Scientist: The target is the gammaproteobacterial UPF0102 protein Q8A57_03615: MIFSIKPKHRKLQNPSAGAMAENRARSWLEKQGLQLLEKNYRTTRGEIDLIMQDGDTLVFVEVRMRQNERFATAAQSIDHRKQQRIISTAQHYLQAQGLWEKIPCRFDAICLQRDTDNGNGYRVEWLQNAFS

The starting nanobody, numbered sequentially along its chain, is: DVQLVESGGGLVQPGGSLRLSCAASGDDFNILLMGWYRQAPGKQRELVATITLLGSTDYADSVKGRFTISRDNAKNTVYLQMNSLRPEDTAVYYCNAFIYTASRGLGNYWGQGTLVTVSS

Where do they meet?

Colleague: The binder's CDR1 lies against target L37, Q97 and L99. CDR2 follows the target strand carrying E38, K39 and Y41, while CDR3 reaches target Q35, Q53, K102 and I103. Every structure and binding effect here comes from computation, not experiment.

Scientist: Round one is I31L+L54F. In CDR1, I31 grazes target Q97. In CDR2, L54 rests against target E38 and Y41, its backbone hydrogen-bonding to E38. Is it true that this variant binds more poorly?

Colleague: No, it is predicted to bind more strongly, and both swaps stay. F54 keeps those contacts and adds target P7 and Y93. L31 still grazes Q97, and binder L32 loses target L99. The ring probably covers more surface, though neither swap is tested alone.

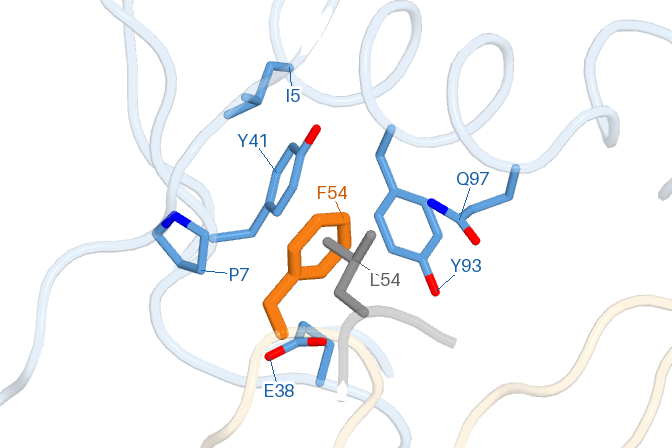
L54F near target P7, E38, Y41 and Y93, with the old side chain gray, the new one orange and target residues blue. Here and below, any dashes link polar atoms that lie close in one sampled model; the discussion ignores those that don't recur across predictions.

Scientist: Binder L33 sits against target L37, and T57 brushes target K39. Does L33Q+T57S weaken or strengthen the grip?

Colleague: It greatly weakens the predicted grip, leaving no reliable pose. Polar glutamine may suit the greasy L37 poorly, but T57S could contribute.

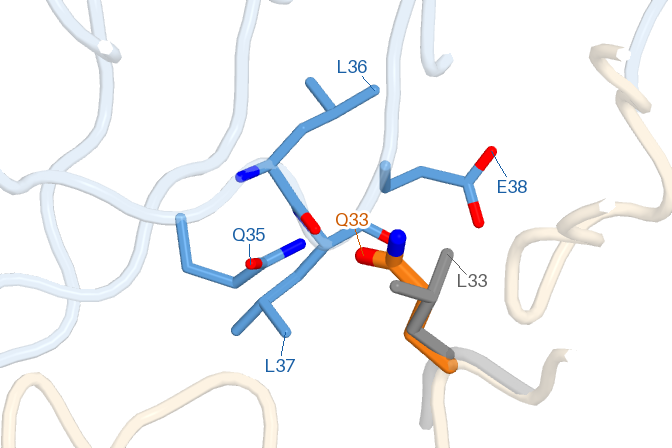
L33Q overlaid on the earlier pose, beside target Q35, L36, L37 and E38.

Scientist: G105 in CDR3 has no steady target contact. Is G105L going to bind worse?

Colleague: Yes, far worse in the prediction, with no dependable pose. Contacts don't explain it; perhaps the loop needs glycine's backbone freedom.

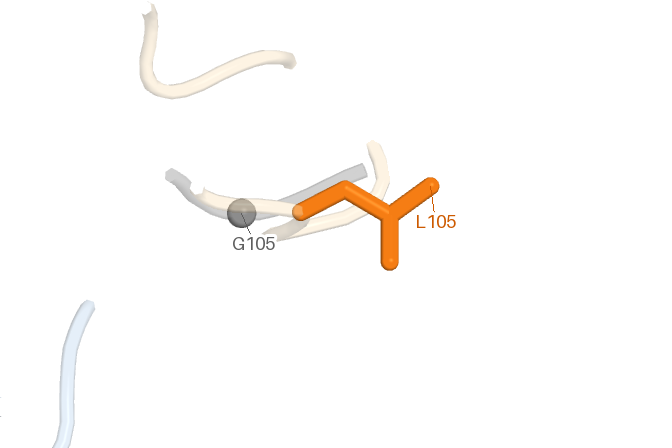
G105L, with no target residue near enough to draw.

Scientist: Binder N30 hydrogen-bonds to target Q97's backbone, and F54 touches target P7, E38, Y41 and Y93. Which direction does binding move with N30W+F54V?

Colleague: Downward, as modelled. W30 keeps the bond and adds target L99 and K102, but V54 loses P7 and Y93. Valine's shorter reach plausibly outweighs whatever tryptophan offers.

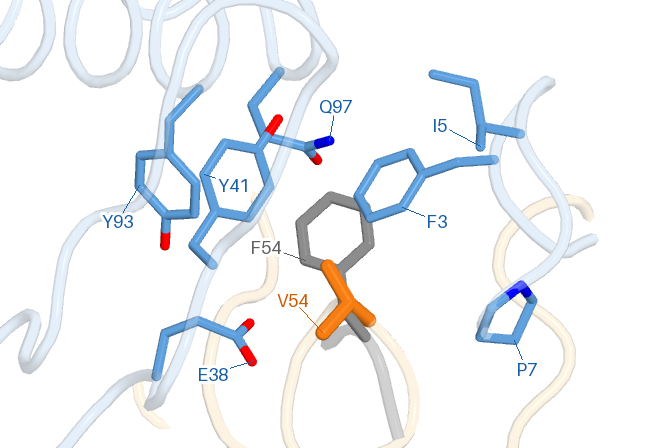
F54V among target P7, E38, Y41 and Y93.

Scientist: Binder L33 touches target L37. Y100 in CDR3 lies against target L99, K102 and I103, hydrogen-bonding to K102's backbone. Will L33I+Y100P let the binder engage more strongly?

Colleague: No, much weaker engagement is expected, and no trustworthy pose emerges. Proline lacks tyrosine's broad ring and may distort the loop, although isoleucine could also fit poorly.

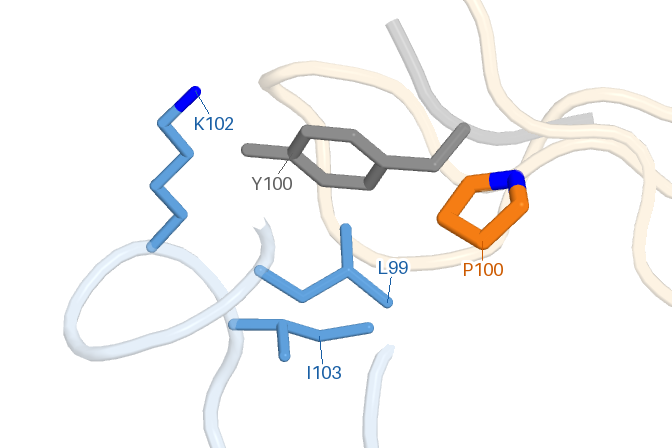
Y100P overlaid on the earlier pose, beside target L99, K102 and I103.

Scientist: F54L+Y100Q replaces the rings facing target Y41 and Y93, and target L99 and K102, respectively. Does it undermine the best design so far?

Colleague: Yes, predicted binding falls sharply, and the pose is uncertain. The starting design docks with L54, so I suspect the loss of Y100's aromatic surface more.

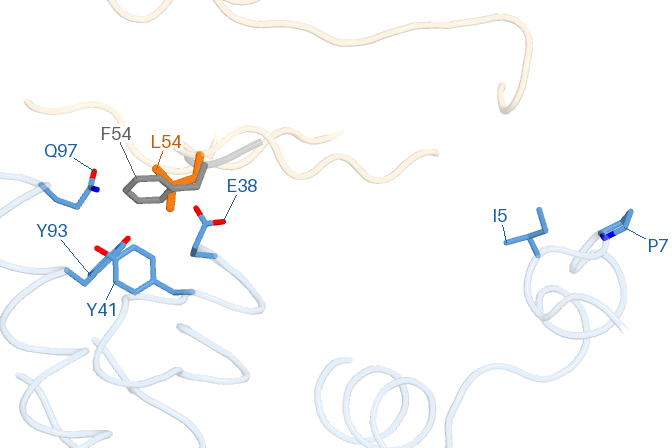
F54L near target P7, E38, Y41 and Y93.

Scientist: L106 in CDR3 leans on target Q53 and I103. Is it true that L106I binds more poorly than the best design so far?

Colleague: No, it is predicted to bind more strongly, and it carries forward. I106 keeps both contacts and gains a backbone hydrogen bond to target Q53, while binder Y100 loses its bond to target K102. Branching nearer the backbone may seat the loop better.

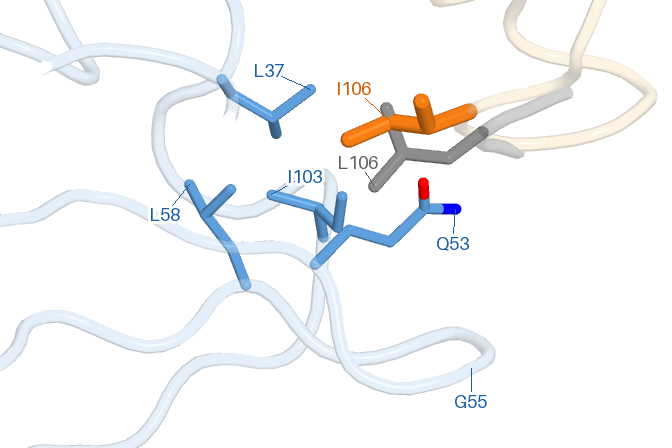
L106I beside target Q53, L58 and I103.

Scientist: With I106 in place, binder G105 still lacks a steady partner. Does G105L weaken or strengthen the grip this round?

Colleague: It weakens the computed grip severely, again without a reliable pose. The same result in two backgrounds supports a role for glycine in shaping the loop.

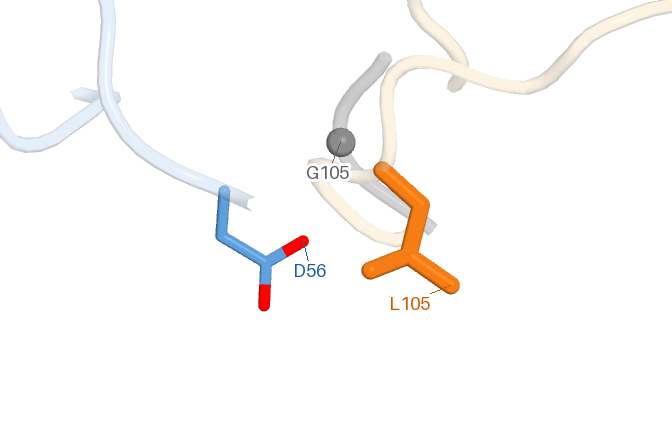
G105L near target D56.

Scientist: F98 in CDR3 covers target Q35 and L37. Is F98V going to bind worse?

Colleague: Yes, worse by prediction. V98 reaches only L37. Binder L33 and N108 pick up Q35, and I106 gains target L58 but loses its bond to target Q53. Those adjustments apparently cannot replace the ring.

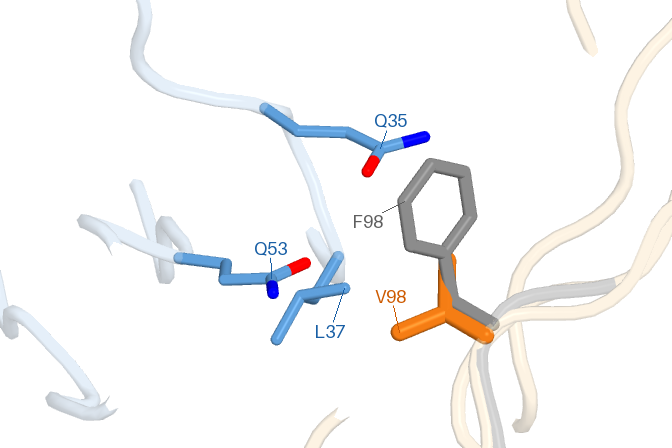
F98V beside target Q35, L37 and Q53.

Scientist: In CDR2, T52 nestles against target L37 and E38 and hydrogen-bonds to E38, while T57 skims target K39. Which way does binding move with T52R+T57K?

Colleague: Steeply downward in the model, with no convincing pose. Although E38 is acidic, arginine may be too bulky for threonine's place, and the new lysine may repel K39.

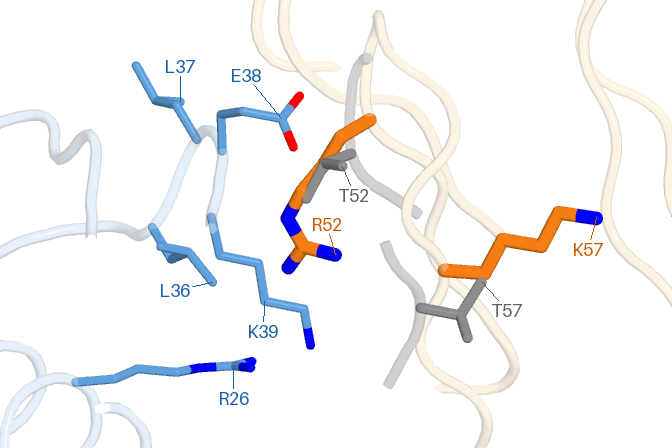
T52R+T57K near target R26, L37, E38 and K39.

Scientist: Binder N30 bonds to target Q97's backbone, and binder L53 rests against that same residue. Will N30Q+L53R let the binder engage more strongly?

Colleague: Yes, more strongly as predicted, and both swaps stay. Q30 trades the bond for contact with target G98, and R53 still touches Q97. Binder L31 gains a backbone bond to Q97, F54 reaches target A96, and Y100 regains its bond to target K102. The benefit may come from the whole interface settling, so neither swap gets sole credit.

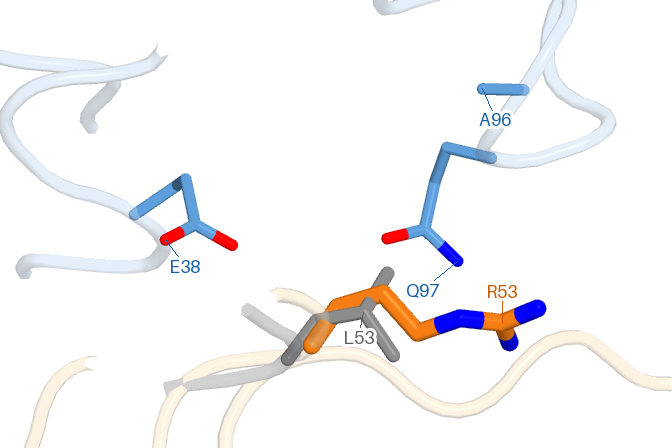
L53R beside target E38, A96 and Q97.

Scientist: Binder T52 touches target L37 and bonds to E38, while R53 meets target Q97. Does T52I+R53F undermine the best design so far?

Colleague: Yes, predicted binding drops heavily. I52 touches E38 but loses the bond and L37, while F53 still meets Q97. Binder L31 and F54 lose their backbone bonds, and F54 leaves target A96. Removing threonine's hydroxyl is a plausible cause, though not isolated.

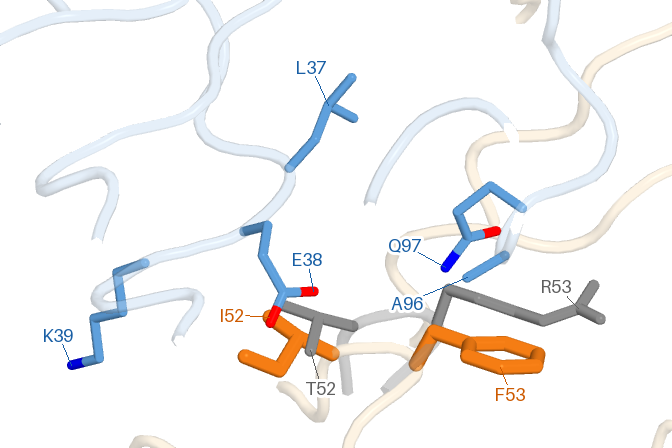
T52I+R53F near target L37, E38, A96 and Q97.

Scientist: G55 in CDR2 only just reaches target E38. Is it true that G55P binds more poorly?

Colleague: Yes, it is expected to bind far more poorly. P55 has no steady contact, binder Q30 leaves target G98, and L31 loses its bond to target Q97. Proline's rigid backbone may reshape CDR2 and shift how CDR1 lands.

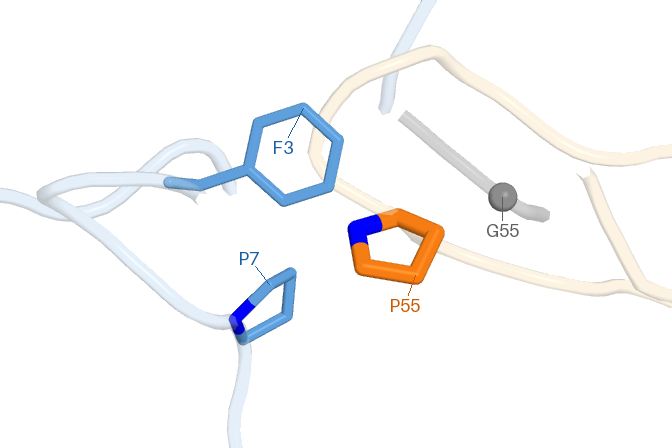
G55P near target F3 and P7.

Scientist: Binder I106 touches target Q53 and I103, with a backbone bond to Q53. Does I106N weaken or strengthen the grip?

Colleague: It greatly weakens the modelled grip. N106 hydrogen-bonds to Q53 but loses the packing against both. Binder L33 shifts from target L37 to Q35, and F98 gains target Q53. This spot seems to need nonpolar bulk that a hydrogen bond cannot replace.

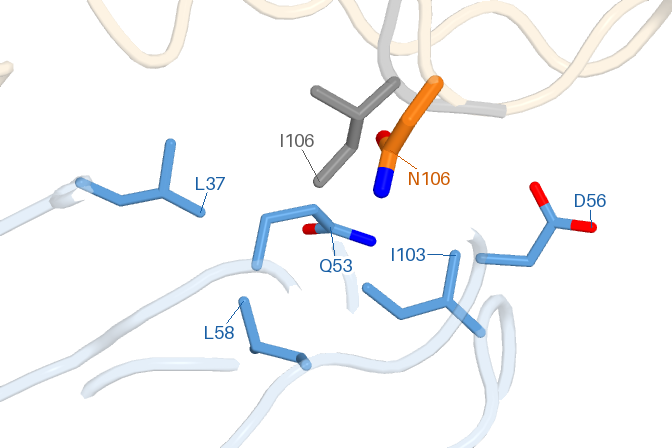
I106N beside target L37, Q53, L58 and I103.

Scientist: Binder R53 meets target Q97, and F54 contacts target E38, Y41, Y93 and A96. Is R53Q+F54Y going to bind worse?

Colleague: Yes, far worse by prediction, with no credible pose. Tyrosine's hydroxyl might be crowded or buried without a partner, but losing arginine could matter too.

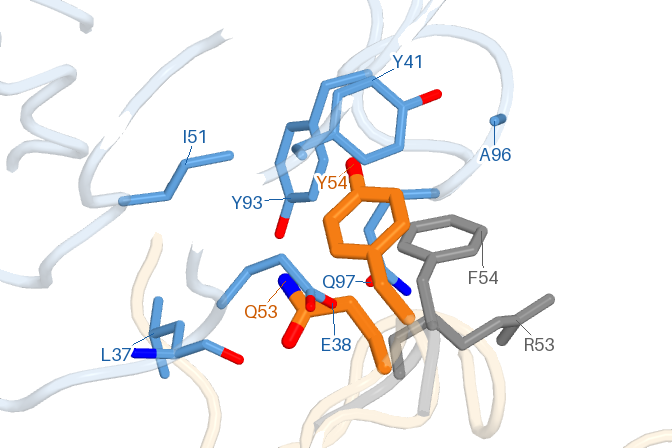
R53Q+F54Y overlaid on the earlier pose, near target E38, Y41, Y93, A96 and Q97.

Scientist: Which design comes out best overall?

Colleague: The one carrying N30Q+I31L+L53R+L54F+L106I, predicted to bind far better than the start, with a confidently modelled interface: DVQLVESGGGLVQPGGSLRLSCAASGDDFQLLLMGWYRQAPGKQRELVATITRFGSTDYADSVKGRFTISRDNAKNTVYLQMNSLRPEDTAVYYCNAFIYTASRGIGNYWGQGTLVTVSS

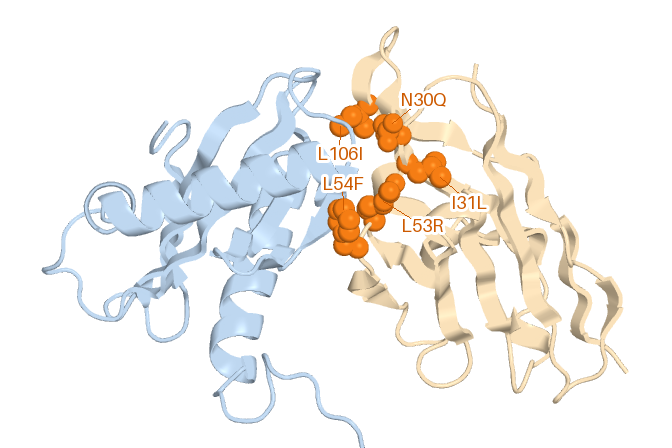
The final complex, with the target pale blue, the binder pale orange and side chains changed from the start as orange spheres.

Scientist: What does this target want from a binder?

Colleague: The predictions favor nonpolar packing: binder F54 against target Y41, Y93 and A96, L33 and F98 over target L37, Y100 along target L99 and K102, and I106 against target Q53 and I103. The evidence is cleanest at 98 and 106, where single swaps isolate the effect.

Polar contacts accompany that packing. The binder's small T52 and the backbone of F54 bond to target E38, and its acidic D58, never swapped, forms salt bridges with target R26 and K39. Binder Q30 and R53 are favored as a pair near target Q97 and G98.

On the binder, the predictions favor keeping glycine at 55 and 105, and avoiding a smaller side chain at 98 or a polar one at 106. Less certainly, since those swaps come paired, they argue against shrinking or hydroxylating F54, or replacing L33, T52 or Y100.